# Side-chain replacements in a minibinder against a DinB-like protein

The target is a DinB-like domain-containing protein from Bacillales: MLKNDSVAIIEQYKRNLAGYTIDQLRYKFQEDVWSIGQMYIHVIDVAEEYIDHIQTCTMETQEKHGGKTEVGTKVFIEKVWPDVRVKLEEPVNRTRNPNSKEEIIAGLEQVLKKMRYWEEQVRVTNQACKVRHGWFGWLNARDWFEMIGMHSRHHLRQKARLDEKLVEAGLCNNSLN

The starting design is a 63-residue, three-helix minibinder: LRNFTKKELEKARLELELIFAVNQASGNVSLEQGKAFVEEGLEILQEEGEEALKEFMDSVLEY

In silico complex, binder last:
């Protein structure tokens, strides 16, 4: 019964994927803006990174007495996640544009398998075992798991903007065909 | 140009940090770049005021 928002958001990404062709996923209306496919790869990669931090939290024996920074508290307690984007002078993130829909499906399925396992396990982990985030401070396994959902939800707004670009280009038919 | 209280500067720092922390999490900026943008924004606020900070942020952010 303990389903949380993080799993539900990734499941939504998987359901939405059925409505895209590979040409839609690969479309870039500007060279310096992600395709929807690149966005999917990024969501998968970040989810995998956070899962690695969850595993580290469960393997740690040394407790951390520090907590979240003020920024971390804003994000995790006050649920503040600004929807503004830094202009890129050089691409910092070099996320690949996927060549197939199948590779995105496989990535999402692997993430979901791991998330379904960790969803239950993080409820019983020692909350004093933490991994440091450069902005948010010391985060335990539950925090890292919750952050998968927050990060992935943030990108739904980006997805909506990219869908608008498909419509503008005459490419938006979210048909399963 | 006015002097900002410590509390005002701490609030400004938090707002800047939140923006760049989320952008770092989204892969738009490195940790080091984000920290540098925060310090530059705070320097501009203190030396040139609120309107100059707004212009700086408009120059580095997009919608």
């Amino acid at each position: 019964m303990l389903k949380n928002d993080s799993v539900a958001i990734i499941e939504q990404y998987k359901r939405n994927l059925a409505g895209y062709t590979i040409d839609q996923l690969r479309y870039k209306f500007q060279e310096d803006v992600w395709s929807i496919g690149q966005m999917y790869i990024h969501v998968i990669d970040v989810a995998e990174e956070y899962i690695d931090h969850i595993q580290t939290c469960t393997m740690e024996t040394q407790e951390k007495h520090g907590g979240k920074t003020e920024v971390g508290t804003k994000v995790f307690i006050e649920k503040v996640w600004p929807d503004v984007r830094v202009k890129l002078e050089e691409p910092v993130n070099r996320t690949r544009n996927p060549n197939s829909k199948e590779e995105i499906i496989a990535g999402l399925e692997q993430v979901l398998k791991k998330m379904r396992y960790w969803e239950e396990q993080v409820r019983v982990t020692n909350q004093a075992c933490k991994v440091r985030h450069g902005w948010f401070g010391w985060l335990n396994a539950r925090d890292w798991f919750e952050m998968i959902g927050m990060h992935s939800r943030h990108h739904l707004r980006q997805k909506a903007r990219l869908d608008e670009k498909l419509v503008e280009a005459g490419l938006c038919n979210n048909s399963l065909n | 140009l006015r002097n900002f209280t410590k509390k005002e500067l701490e609030k400004a720092r938090l707002e800047l940090e939140l923006i760049f922390a989320v952008n770092q999490a989204s892969g738009n900026v490195s940790l080091e770049q984000g920290k540098a943008f925060v310090e530059e924004g705070l320097e501009i606020l203190q030396e040139e005021g609120e309107e100059a900070l707004k212009e700086f942020m408009d120059s580095v952010l997009e919608y």

All structures here, and every gain, loss or tie in binding, are computed rather than measured.

Binder helix 1 supplies most of the interface, running from target E70, V71 and K74 past W81 and P82 to H154. Binder N23 and the C-terminal residues hydrogen-bond to the target's V84–K87 loop, while helices 1 and 2 together cradle target W135.

## 1. V22Y/E62Y

Binder V22, in helix 1, rests against target W81, P82 and H154, while E62, in the tail, pairs with target R85 through its backbone and a salt bridge. With V22Y/E62Y under evaluation, the result is a far looser predicted binder than the start, which remains the baseline.

Y22 reaches target V75 but leaves H154, and Y62 keeps the backbone bond without the salt bridge. Bulk at 22 or lost charge at 62 could be responsible.

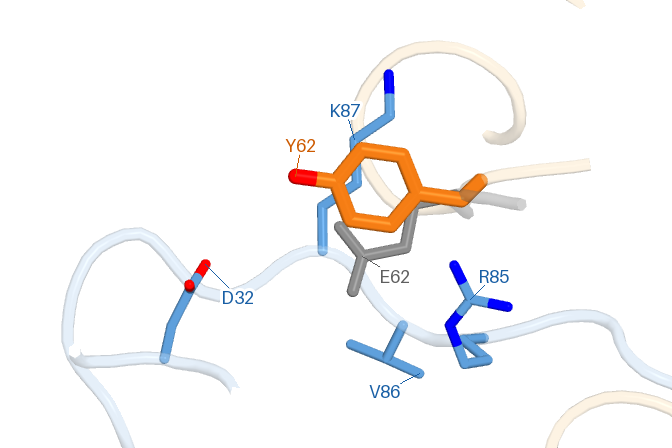
E62Y beside target R85, V86 and K87, with the old side chain gray, the new one orange and target residues blue. Throughout, dashed lines are the polar contacts of just the one model drawn; the description keeps to bonds found in a majority of the models.

## 2. V22T

Threonine swaps a methyl for a hydroxyl where binder V22 meets target W81, P82 and H154. The modelled interaction gains strength over the baseline, and V22T is carried forward.

T22 keeps W81 and P82 but leaves H154, and binder E62 loses its salt bridge. These contacts do not explain the gain.

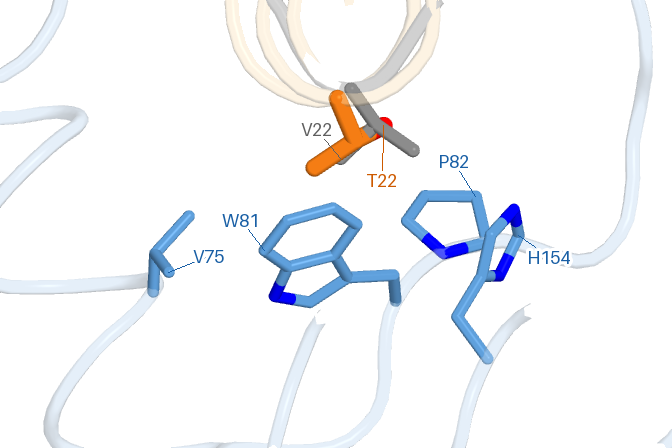
V22T among target V75, W81, P82 and H154.

## 3. L14F/L61M

Binder L14, in helix 1, lies against target E70, V71 and K74, and L61, in the tail, against V84 and V86. Should L14F/L61M be made, recognition of the target is predicted to deteriorate, so both leucines stay.

F14 keeps the same partners, while M61 loses V86. Contacts shift elsewhere too, with binder E17 and L18 leaving target V71. Either replacement might disturb the fit despite remaining hydrophobic.

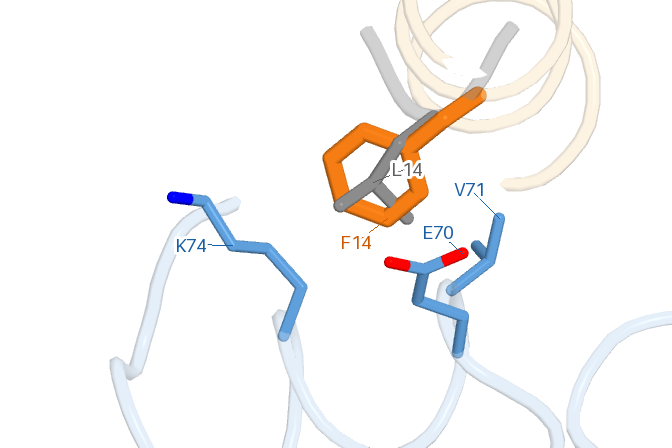
L14F against target E70, V71 and K74.

## 4. L14R/N28D

This mutant puts charges at binder L14, which covers target E70, V71 and K74, and at N28, a loop residue grazing R85 and V86. Judged against the baseline, its predicted hold is far looser, and it is set aside.

No reliable binding mode emerges. Losing leucine's nonpolar contact with V71 is a plausible cause, but the aspartate may contribute.

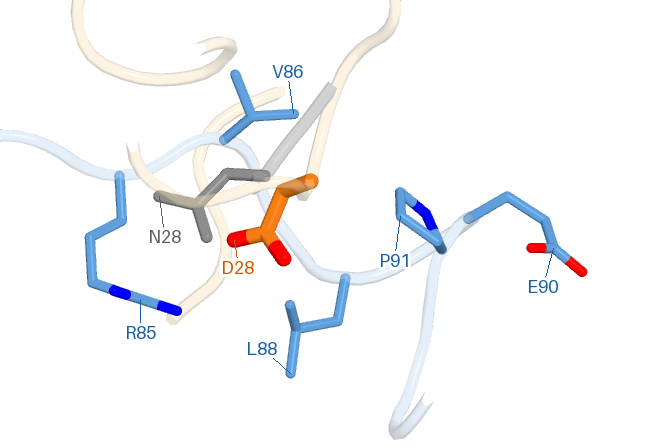
N28D, overlaid on the baseline's pose, near target R85, V86 and L88.

## 5. A25E

Binder A25, late in helix 1, touches only target W81. With glutamate there, the resulting design is a tighter predicted binder, and A25E joins the baseline.

E25 keeps W81 and hydrogen-bonds to target Y50 and H133, while its backbone bonds to H151. Binder E62 also regains its salt bridge. The longer side chain probably helps by reaching polar partners that alanine cannot.

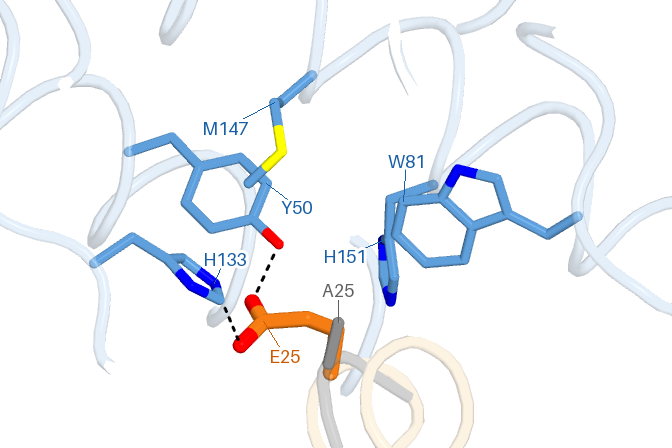
A25E among target Y50, W81, H133 and H151.

## 6. T22V/S30T

Binder T22, against target W81 and P82, reverts to valine, and loop residue S30, just brushing target V92, becomes threonine. The computed interaction keeps about the strength of the baseline, which stays as it is.

V22 recovers target H154, and T30 settles against V92. Either threonine's advantage at 22 fades once E25 is present, or S30T offsets its removal.

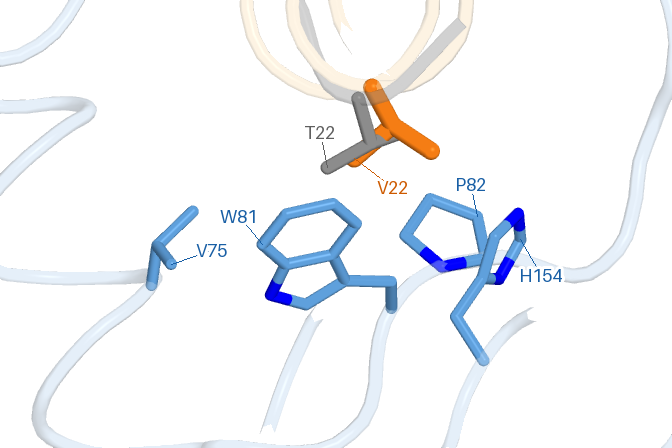
T22V beside target W81, P82 and H154.

## 7. A21T

Binder A21 points from helix 1 at target W135 and F136. Should it become threonine, recognition is expected to deteriorate sharply, so alanine stays.

The mutant cannot be placed on the target with confidence. Likely a methyl fits against these rings where a branched, partly polar side chain does not.

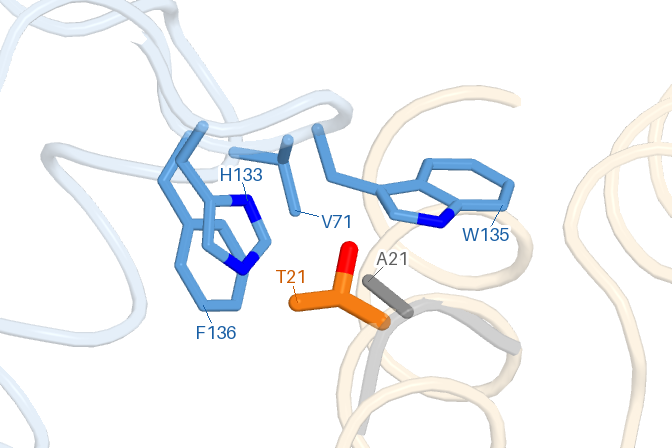
A21T, overlaid on the baseline's pose, by target H133, W135 and F136.

## 8. N23H

Binder N23, in helix 1, hydrogen-bonds to the backbone of target V84 and V86. Judged against the baseline, the histidine mutant's modelled grip is much looser, and asparagine is retained.

H23 still lies along the loop and bonds to V84, but the V86 bond is gone. The ring apparently cannot reproduce the amide's arrangement of donor and acceptor.

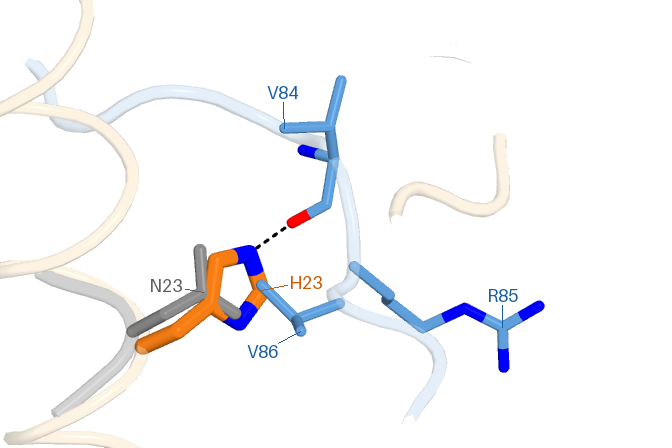
N23H along target V84, R85 and V86.

## 9. V29M

Binder V29, in the loop after helix 1, makes only glancing contact with target V86 and V92. Here V29M is evaluated, giving a far looser predicted binder that is not kept.

There is no dependable structure to inspect. Methionine may be too long for the space, or valine's branching may help shape the binder's loop.

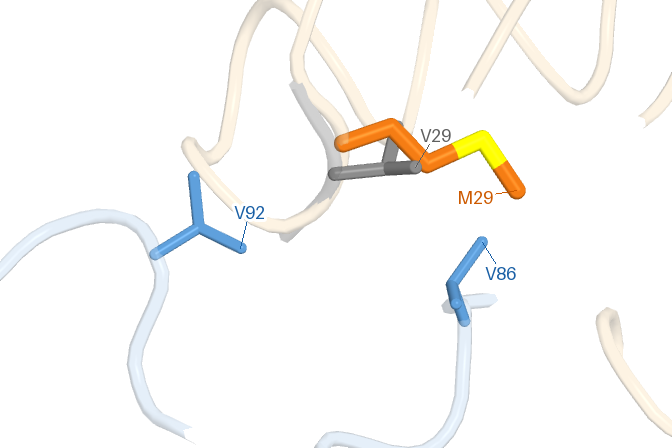
V29M, overlaid on the baseline's pose, near target V86 and V92.

## 10. A21I

Isoleucine now replaces binder A21 against target W135 and F136. The predicted interaction loses a great deal of strength, and the baseline stands.

Again no convincing complex forms. Since nonpolar isoleucine fares like threonine, size or branching is a likelier problem than polarity.

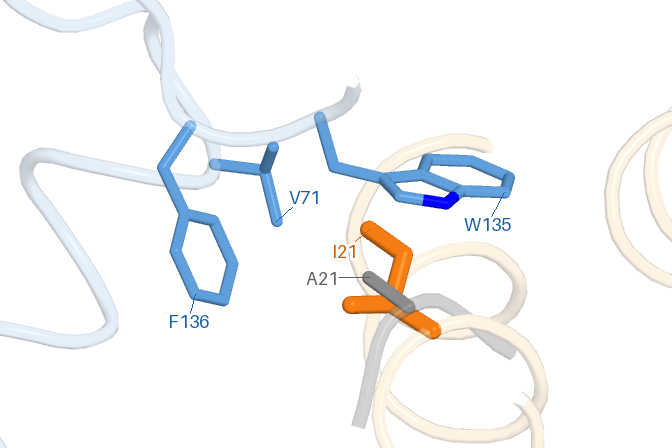
A21I with target V71, W135 and F136.

## 11. F20N

Binder F20, in helix 1, spans target V86 and W135. Should asparagine take its place, computed recognition deteriorates severely, so phenylalanine remains.

The binder's placement becomes uncertain. A small amide presumably cannot fill the hydrophobic space between these target loops.

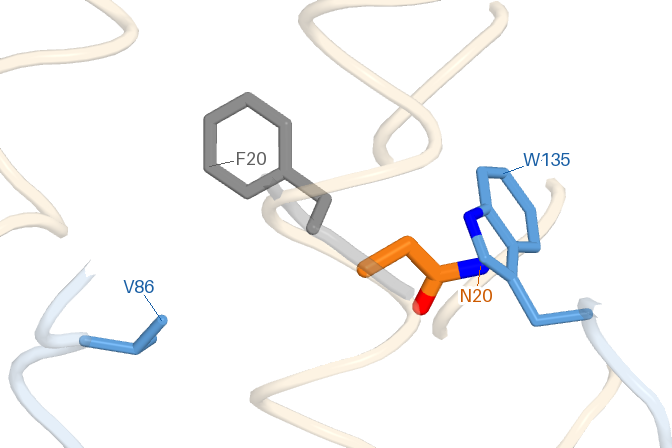
F20N with target V86 and W135.

## 12. E10R/L18F

Both positions are in binder helix 1, where E10 has no steady target partner and L18 touches V71, K74, V75 and P82. Judged against the baseline, this mutant's predicted hold is firmer, and both replacements are carried forward.

R10 forms a salt bridge with target E70, while F18 trades V71 for E78. Complementary charge and a broader packing surface are both plausible contributors, but neither is tested alone.

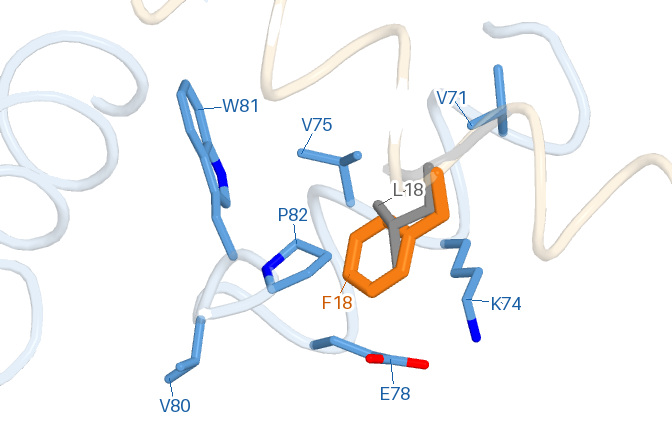
L18F among target K74, V75, E78 and P82.

## 13. N28Y

Binder loop residue N28 now leans on target R85. With tyrosine there, the design is predicted to bind about as tightly as the baseline, which keeps N28.

Y28 holds the R85 contact and adds a hydrogen bond to target Q158. That bond may merely replace one made with water.

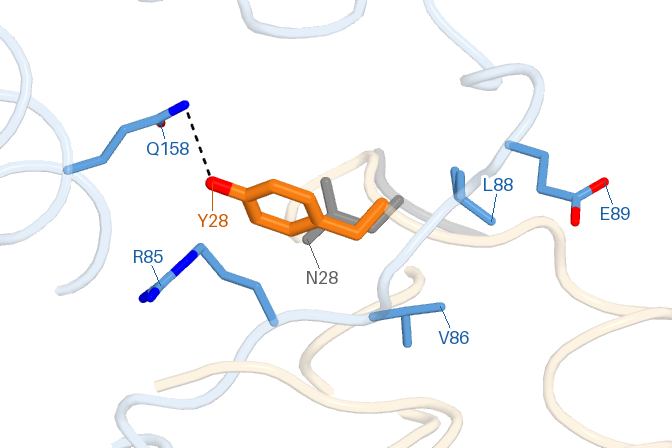
N28Y near target R85, V86 and Q158.

## 14. R10H/L61W

Binder R10 makes the salt bridge to target E70, and L61 sits against target V86. With histidine and tryptophan in their places, the modelled interaction loses much of its strength, and neither is adopted.

H10 hydrogen-bonds to E70 without the salt bridge, and W61 touches R85 and V86. The binder shifts, breaking N23's bond to target V86 and E25's contacts with target Y50 and W81. The bulky indole may push it out of register, though the histidine's share is unknown.

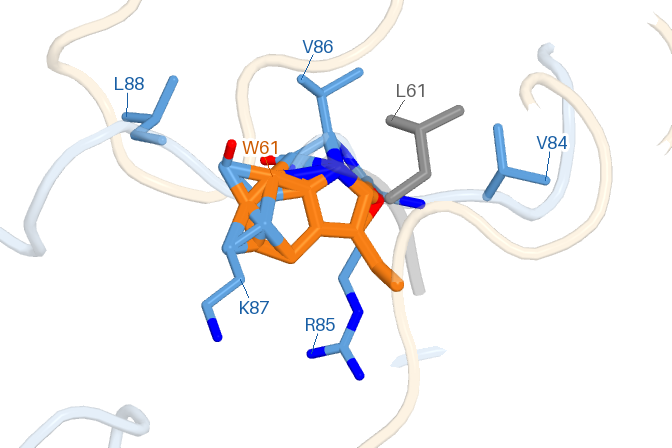
L61W along the target loop from V84 to L88.

## 15. N23W

This mutant returns to binder N23, whose amide bridges the backbone of target V84 and V86. Should N23W be made, recognition is expected to deteriorate greatly, and the baseline is unchanged.

Like histidine, tryptophan keeps the V84 bond and loses the one to V86. New contacts elsewhere do not compensate, suggesting that hydrogen-bond geometry matters more here than added surface.

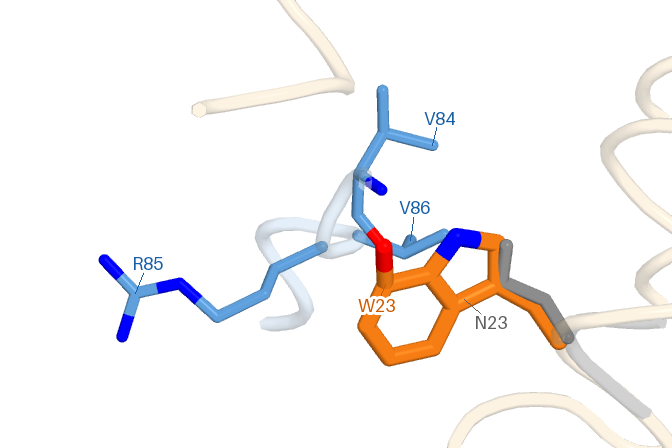
N23W beside target V84, R85 and V86.

## 16. Q24E/N28Y

Binder Q24, in helix 1, hydrogen-bonds to target W135, and N28 rests on target R85. Judged against the baseline, the predicted hold of Q24E/N28Y is neither appreciably firmer nor looser, so it is not carried forward.

E24 keeps the W135 bond and Y28 again reaches target Q158, while binder S26 loses its bond to H154. Amide and carboxylate can both accept a hydrogen bond, which may explain the tolerance at 24.

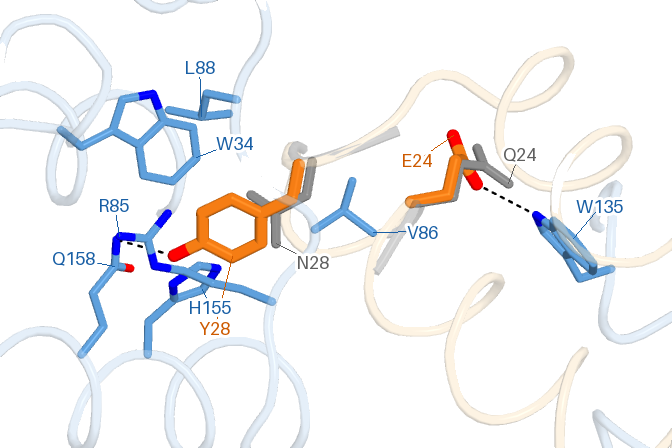
Q24E/N28Y with target R85, W135 and Q158.

## What the predictions favor

The best design carries E10R/L18F/V22T/A25E and has a confidently modelled interface, with far stronger predicted binding than the start: LRNFTKKELRKARLELEFIFATNQESGNVSLEQGKAFVEEGLEILQEEGEEALKEFMDSVLEY

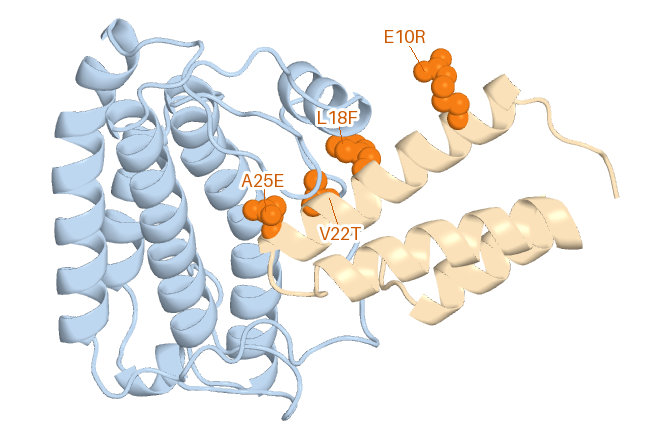
The final complex, with the target pale blue, the binder pale orange and side chains that differ from the start as orange spheres.

The predictions favor a binder whose first helix carries the interface with closely fitted side chains: phenylalanine at 20 against target V86, alanine at 21 against W135 and F136, and asparagine at 23 bonding to the V84 and V86 backbone. Position 22 suits a compact residue such as threonine beside target W81 and P82, and 25 a glutamate reaching Y50 and H133. Arginine at 10 and phenylalanine at 18 are favored as a pair along the target's E70–E78 helix, while the binder's tail pairs with the backbone of R85 and K87.

Binder positions 24, 28 and 30 show some latitude, though added contacts there bring no clear predicted gain. The changes to avoid are larger branched residues at 21, rings at 23, a small polar residue at 20 and methionine at 29. Keeping L14, L61 and E62 is also the safer choice, although each is replaced only in double mutants.